# Nanobody substitutions against an acylphosphatase

Target, acylphosphatase from the Patescibacteria group: MSEKQSELHCIVTGRVQGVAYRNFVQAIAVDLSIKGFVANLPDGSVEVLAQGEYGVLKVFKNHLQKGPTEARVGTIYEEWREPSKEFERFTIL

Starting nanobody, numbered sequentially like the target: EVQLVESGGGLVQPGGSLRLSCTTSTSLSSFILMGWYRQAPGKQRELVASITRRGITDYADSMKGRFTISRDNARNTVFLEMNNLTTEDTAVYYCNAGRLSPSRKLYEYWGQGTQVTVSS

Folding the sequences together gives this model.
């Protein structure tokens, strides 16, 4: 069953900066052919914007909650959207 | 045509172990994601575990620590090792694979399922 492209926007809280979280997120995104970005925010959280099939993005979100070994992921604030512009790859900003 | 064939189901006592296999008719590398789902009588199908092309795994919270998904590219086979089984694990287990078209449309493929029954 094909799915239209979706966009997942997440703000990831917890101990998620300085623990290789962005590298972890990019590795998963590339492996799942997800496009978008991941960035550290000034308040210590991490922003993730991801475009792909809805089912694939659900798997991706589960990985965001786990994080790498050194991370302590708290609440993930998620919003599902329709893509308004296309990304060609998944970038660490 | 993509075909997924599950095997390894059966009857097992609580606390026991079972290994499921899913053999595909095409190279495993052609799928961006493969996984196992299960459906118990009267319940909705639920994800058990998934694995990416490069071996990154994910598990439903209730299966974490008891189940292990793995892949063997040479044999075009994905495995689910199930340990410490309980009656709550009784279900039909389905292999699933997803492939992206060049236009990034997801095509899903499903096996016919294999029954796992945990009973004393």
């Amino acid at each position: 069953m094909s799915e239209k492209q979706s966009e997942l926007h997440c703000i990831v809280t917890g101990r998620v900066q300085g623990v290789a979280y962005r590298n972890f997120v990019q590795a998963i995104a590339v492996d799942l052919s997800i496009k978008g970005f991941v960035a550290n925010l000034p308040d210590g959280s991490v922003e993730v914007l991801a475009q792909g099939e809805y089912g694939v993005l659900k798997v991706f979100k589960n990985h965001l909650q786990k994080g790498p070994t050194e991370a302590r992921v708290g609440t993930i604030y998620e919003e599902w959207r329709e893509p308004s512009k296309e990304f060609e790859r998944f970038t660490i900003l | 045509e993509v075909q997924l064939v599950e095997s390894g189901g059966g009857l097992v006592q609580p606390g026991g172990s079972l290994r499921l296999s899913c053999t595909t008719s095409t190279s495993l590398s052609s799928f961006i994601l493969m996984g196992w789902y299960r459906q118990a009588p009267g319940k909705q199908r639920e994800l058990v575990a998934s694995i990416t092309r490069r071996g990154i795994t994910d598990y439903a919270d209730s299966m974490k620590g008891r189940f292990t998904i793995s892949r063997d590219n040479a044999r075009n086979t994905v495995f689910l090792e199930m340990n410490n089984l309980t009656t709550e694990d009784t279900a039909v287990y389905y292999c699933n694979a997803g492939r992206l078209s060049p236009s990034r449309k997801l095509y899903e493929y499903w096996g016919q399922g294999t029954q796992v029954t945990v009973s004393s």

None of these binders has been made or tested, and all structures and binding effects are predictions.

## Round 1

Q: The starting nanobody is the template, meaning the best design so far. What does Leu33→Asp do in its CDR1?

A: It is predicted to bind worse and is dropped. A charge replaces a hydrophobic side chain, but neither design docks reliably, so no contact explains the result.

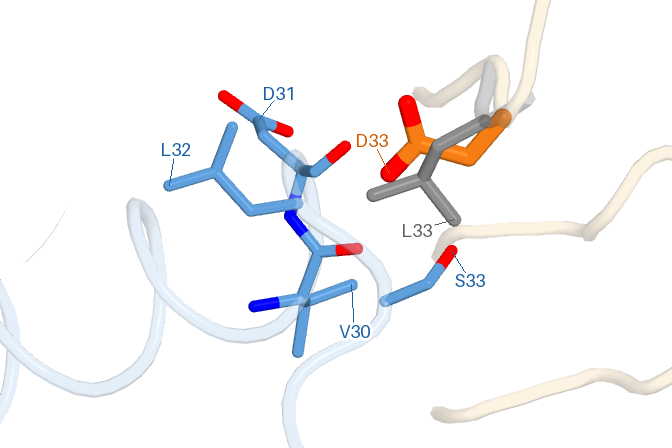
Leu33→Asp near target Asp31 and Leu32, with the old side chain gray, the new one orange and target residues blue. These views use one predicted model apiece and draw its polar contacts as dashes; some don't hold up in repeat predictions, and the text doesn't count them.

## Round 2

Q: How does Ile32→Leu in CDR1 compare with the template?

A: It is inferior by the score, so Ile32 stays. Only the branching of the side chain changes, and both poses are too uncertain to interpret.

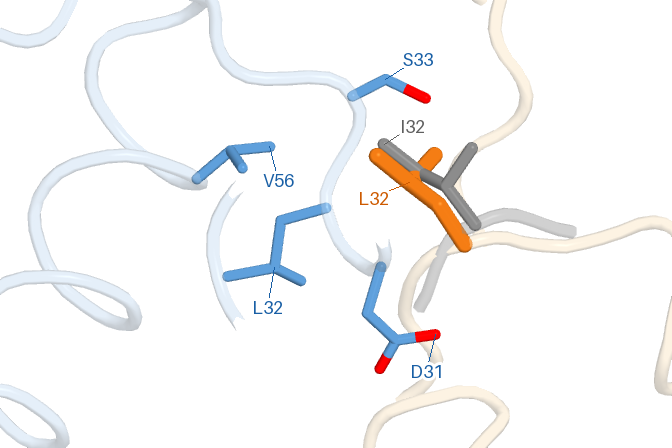
Ile32→Leu near target Leu32 and Val56.

## Round 3

Q: What happens with Ile32→Tyr?

A: This is expected to reduce affinity and is set aside. Like leucine, the larger aromatic ring yields no dependable pose.

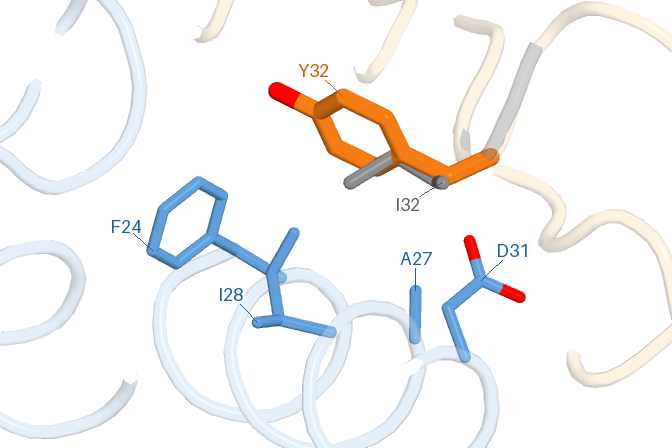
Ile32→Tyr near target Phe24, Ala27 and Ile28.

## Round 4

Q: What is the effect of Arg104→Leu + Lys105→Arg in CDR3?

A: The pair is predicted to be tolerated, with no real gain, and the template stands. The loop loses one positive charge, and its placement remains unresolved.

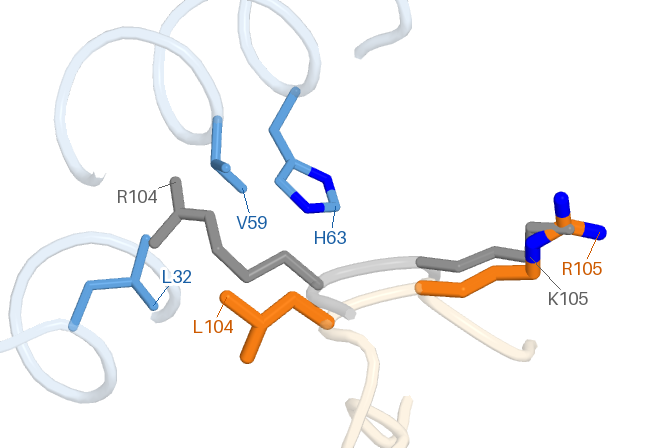
Arg104→Leu + Lys105→Arg near target Leu32, Val59 and His63.

## Round 5

Q: How does Thr52→Asn in CDR2 fare?

A: The variant is predicted to bind worse, so Thr52 remains. Both side chains can form hydrogen bonds, but neither model identifies a trustworthy partner.

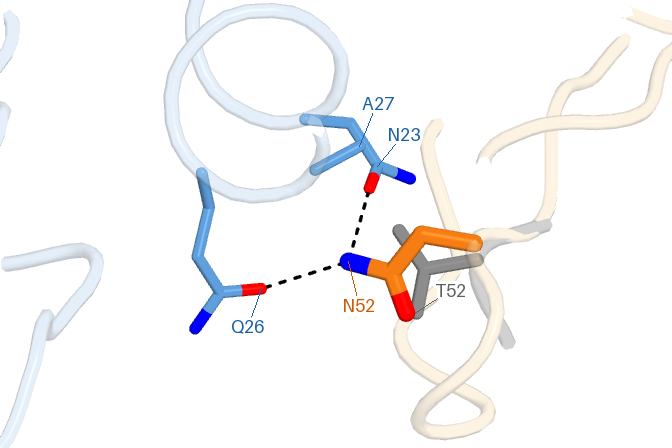
Thr52→Asn near target Asn23, Gln26 and Ala27.

## Round 6

Q: What follows from Thr52→Lys in CDR2 + Arg104→Tyr in CDR3?

A: The combination is predicted to be damaging and is discarded. A positive charge moves between loops, docking stays uncertain, and the two effects cannot be separated.

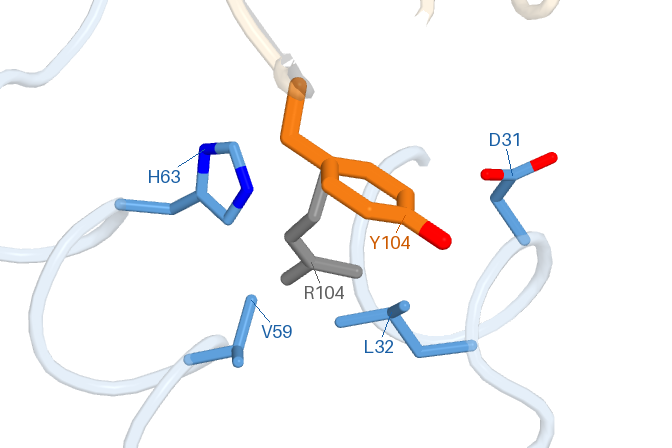
Arg104→Tyr near target Asp31, Leu32 and His63.

## Round 7

Q: What does Leu100→Ile + Arg104→Phe do in CDR3?

A: It is inferior by the score and is not kept. The loop becomes more hydrophobic without settling on the target, leaving the cause unknown.

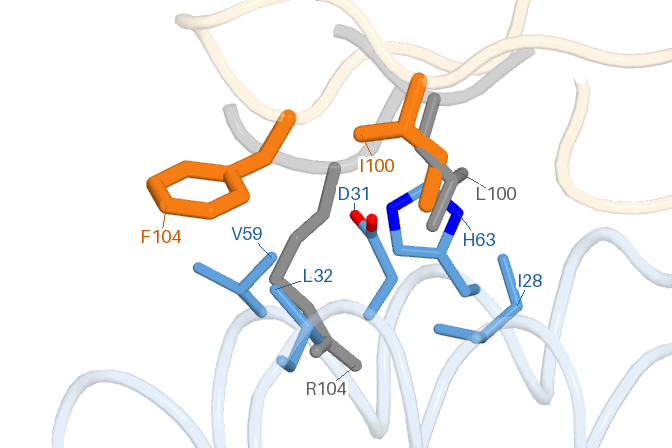
Leu100→Ile + Arg104→Phe near target Ile28, Leu32 and Val59.

## Round 8

Q: How does Arg53→Asn in CDR2 affect the design?

A: It is predicted to bind better and becomes the template. The nanobody now adopts a credible pose, although Asn53 makes no consistent contact with the target. Removing a long, charged side chain may help indirectly, but the contacts do not show how.

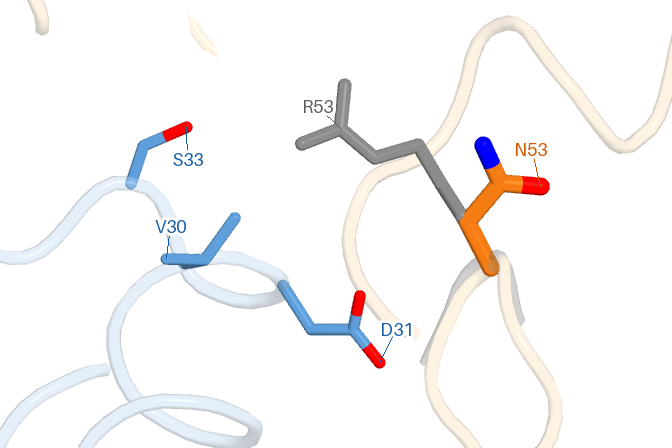
Arg53→Asn near target Val30, Asp31 and Ser33.

## Round 9

Q: What is the result of Ser50→Arg in CDR2?

A: It is expected to enhance affinity and is carried forward. Ser50 only grazes Val59 on a target helix, whereas Arg50 rests against it, and binder Leu33 gains contact with target Leu32. Since valine offers no charge to pair with, the benefit probably comes from arginine's reach and aliphatic stem.

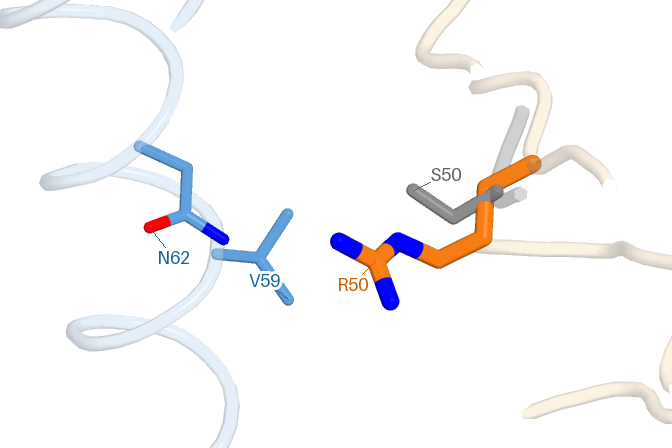
Ser50→Arg beside target Val59 and Asn62.

## Round 10

Q: How does Leu33→Trp in CDR1 + Arg50→Leu in CDR2 compare?

A: The pair is predicted to bind far worse and is rejected. In the template both residues lie against target Val59, with Leu33 also touching Leu32, while the variant has no reliable pose. Tryptophan may crowd this patch, or leucine may not substitute for arginine's reach; the round cannot distinguish these.

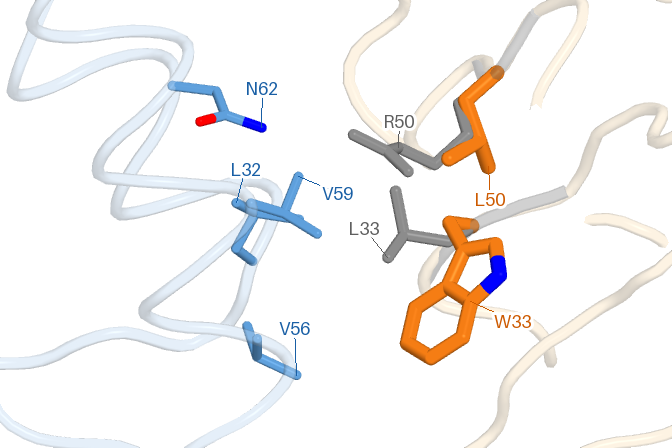
Leu33→Trp + Arg50→Leu laid onto the template's pose, near target Leu32, Val56 and Val59.

## Round 11

Q: What happens with Leu106→Ile in CDR3?

A: It is predicted to be severely damaging, so Leu106 stays. Leucine nestles against target Glu53 and Val56, but with isoleucine the docking becomes uncertain. The two are similar in size and hydrophobicity, which suggests that shape matters: branching nearer the backbone may spoil the fit or the loop's conformation.

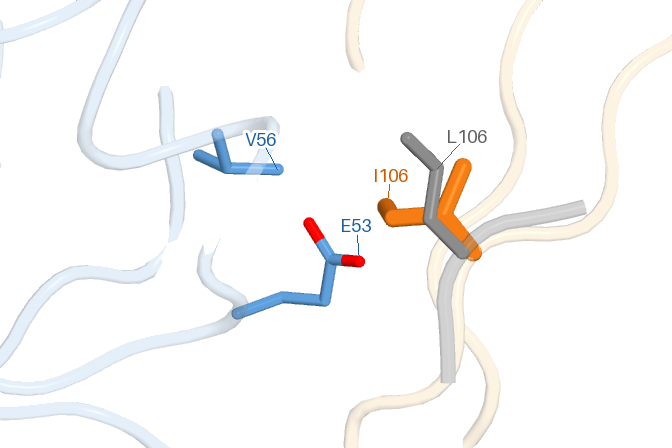
Leu106→Ile laid onto the template's pose, near target Glu53 and Val56.

## Round 12

Q: What is the effect of Asn53→Lys + Asp58→Leu in CDR2?

A: This design is predicted to bind far better and is the new template. Asp58 touches target His63 and forms a salt bridge with Lys66; Leu58 gives up the bridge and packs against both. Lys53 just brushes target Asp31, where Asn53 has no lasting contact.

Elsewhere, binder Ile32 takes over from Leu33 against target Leu32, Arg54 reaches target Ala27, and the backbone of Tyr59 loses its hydrogen bond to target Lys66. Nonpolar packing may be worth more here than a salt bridge, since charges compete with water, but neither substitution can be credited alone.

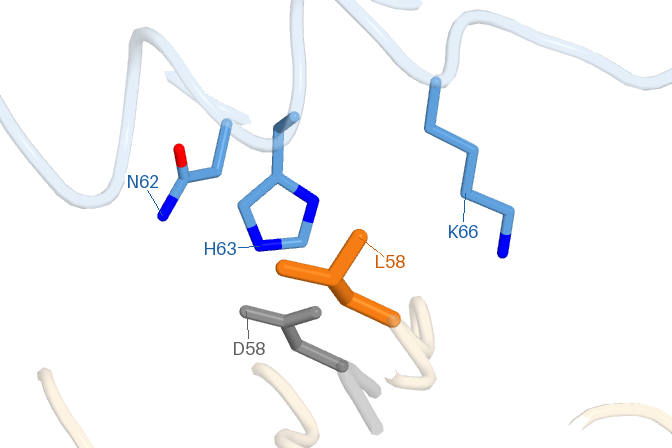
Asp58→Leu beside target Asn62, His63 and Lys66.

## Round 13

Q: How does Ser103→Gly in CDR3 fare?

A: It is expected to reduce affinity and is left behind. Ser103 makes a backbone-to-backbone hydrogen bond with Glu3 in the target's N-terminal loop, while Gly103 holds no stable contact. Binder Arg54 also leaves target Ala27. Glycine has the same backbone groups, so its added flexibility is a plausible cause.

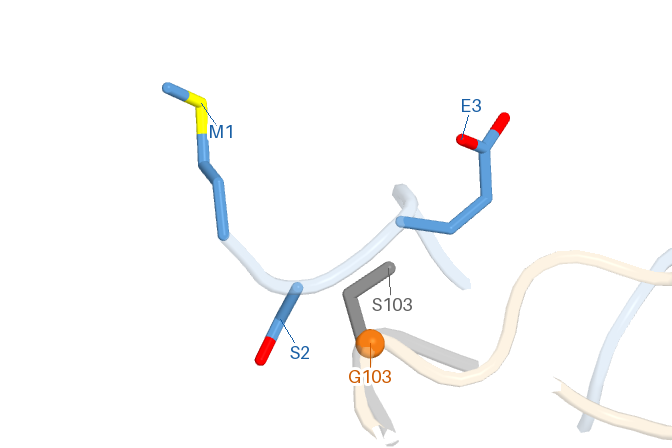
Ser103→Gly near target Met1, Ser2 and Glu3.

## Round 14

Q: What does Lys105→Ile do in CDR3?

A: The variant is far inferior by the score, and Lys105 is retained. Lysine lies along target Glu3, whereas isoleucine only skims Ser2. A long, positive side chain probably suits this acidic neighbor better than a short, branched one, although no salt bridge is modelled.

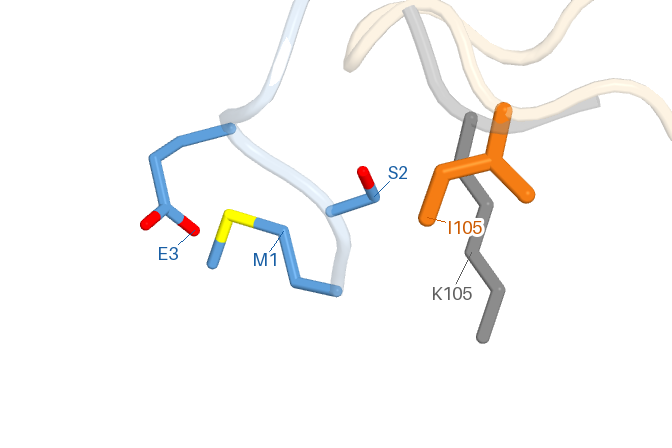
Lys105→Ile near target Ser2 and Glu3.

## Round 15

Q: What follows from Ser103→Asn in CDR3?

A: It is predicted to bind about equally well, so the template is unchanged. Asn103 preserves serine's backbone hydrogen bond to target Glu3. Taken with the glycine variant, this suggests that backbone geometry matters more than the exact side chain.

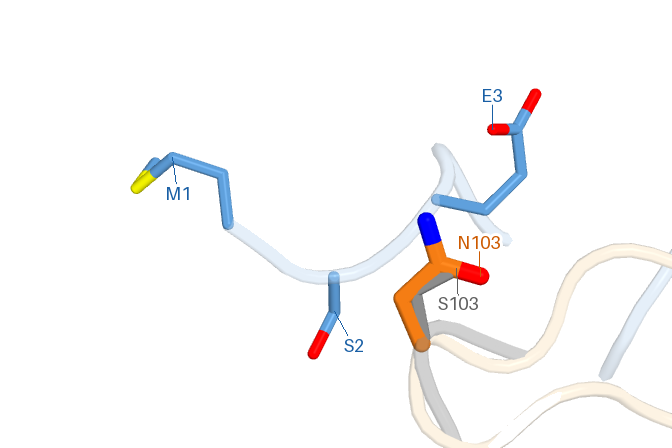
Ser103→Asn near target Met1, Ser2 and Glu3.

## Round 16

Q: How does Met34→Val in CDR1 affect the design?

A: It is predicted to be advantageous and joins the template. Neither residue keeps any contact with the target, yet binder Leu58 gains contact with target Asn62 and binder Ile56 loses target Ala27. This position usually points into a nanobody's core, so the smaller valine may adjust how the loops sit. The contacts leave the cause open.

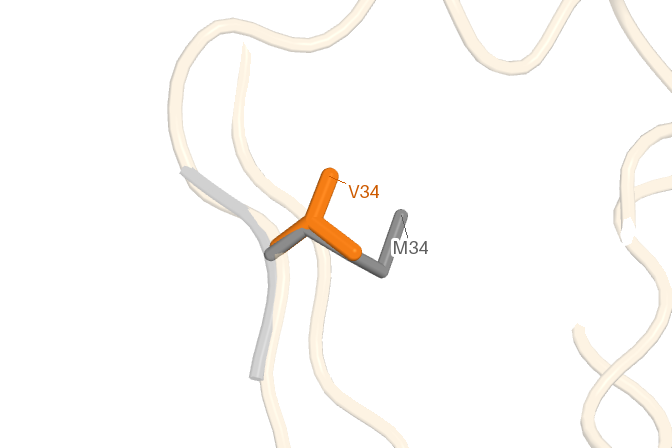
Met34→Val, with no target residue close enough to be drawn.

## Round 17

Q: What is the result of Arg54→Gly in CDR2?

A: It is predicted to be tolerated but brings no gain, so Arg54 stays. Arginine packs against target Ala27 and Asp31 and forms a salt bridge with the latter. Glycine retains only the backbone hydrogen bond to Asp31, while binder Ile56 regains Ala27. That packing may compensate, or the salt bridge may simply contribute little.

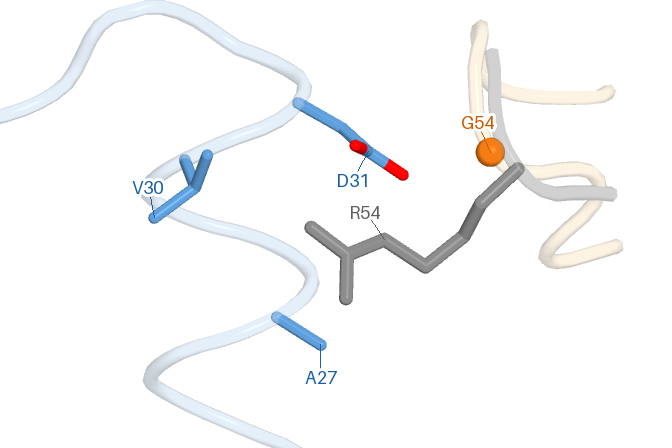
Arg54→Gly near target Ala27, Val30 and Asp31.

## Round 18

Q: How does Leu58→Asp in CDR2 + Lys105→Glu in CDR3 compare?

A: The pair is expected to reduce affinity greatly and is discarded. In the template, Leu58 covers target Asn62, His63 and Lys66, and Lys105 meets target Glu3; the variant has no dependable pose. Glu105 may repel Glu3, and Asp58 removes a nonpolar surface. Both explanations fit earlier rounds, but neither is isolated here.

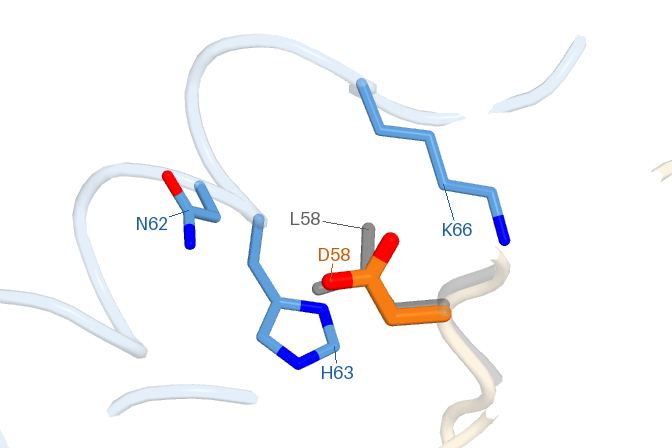
Leu58→Asp laid onto the template's pose, near target Asn62, His63 and Lys66.

## Round 19

Q: What happens with Leu33→Tyr in CDR1 + Ile56→Leu in CDR2?

A: The design is predicted to bind much worse, and the template stands. Tyr33 keeps leucine's contact with target Val59, Leu56 touches target Ala27 as well as Ile28, and binder Leu106 gains target Gly55. However, binder Arg54 loses its packing on Ala27 and its backbone hydrogen bond to Asp31, and binder Leu100 leaves target Glu53. Either substitution could be shifting the nanobody enough to disturb contacts elsewhere.

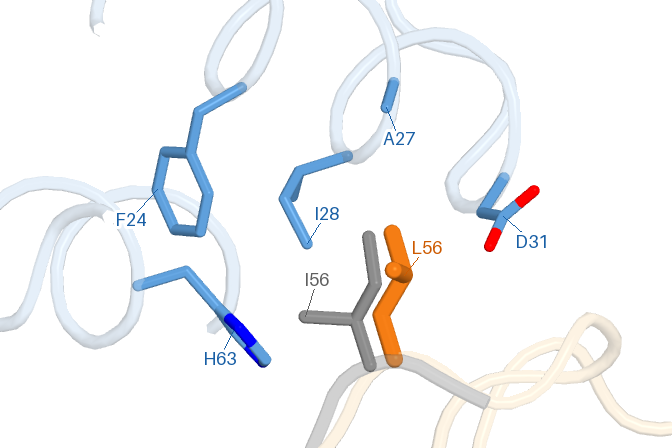
Ile56→Leu near target Ala27, Ile28 and Asp31.

## The final design

The best design comes from round 16 and carries Met34→Val + Ser50→Arg + Arg53→Lys + Asp58→Leu. It has a confidently modelled interface and is predicted to bind far better than the starting nanobody.

Final sequence: EVQLVESGGGLVQPGGSLRLSCTTSTSLSSFILVGWYRQAPGKQRELVARITKRGITLYADSMKGRFTISRDNARNTVFLEMNNLTTEDTAVYYCNAGRLSPSRKLYEYWGQGTQVTVSS

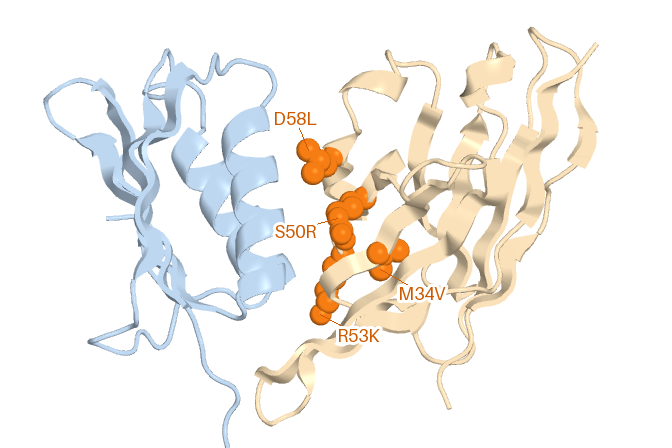
The final complex, with the target pale blue, the binder pale orange and side chains that differ from the start as orange spheres.

## What this target wants from a binder

The predictions favor aliphatic packing across the target's helices. Binder Ile32 covers target Leu32 and Val56, Leu33 and the long Arg50 meet Val59, Ile56 meets Ile28, and Leu58 spans Asn62, His63 and Lys66. Binder Leu100 and Leu106 rest on target Glu53, with Leu106 also reaching Val56. Away from the interface, valine is preferred to methionine at binder position 34.

Polar contacts complete the modelled site. Binder Thr52 and the backbone of Arg54 hydrogen-bond to target Asp31, though the Arg54 side chain appears dispensable. The backbone of binder Thr57 bonds to target Lys66, and Arg104 bonds to target Gln5 and the Ser33 backbone. Beside target Glu3, the models favor lysine at 105 and serine or asparagine at 103.

The predictions argue against glycine at binder position 103 and isoleucine at 105 or 106. Aromatics at 33 and acids at 58 or 105 also deserve caution, although their large predicted losses come from paired substitutions.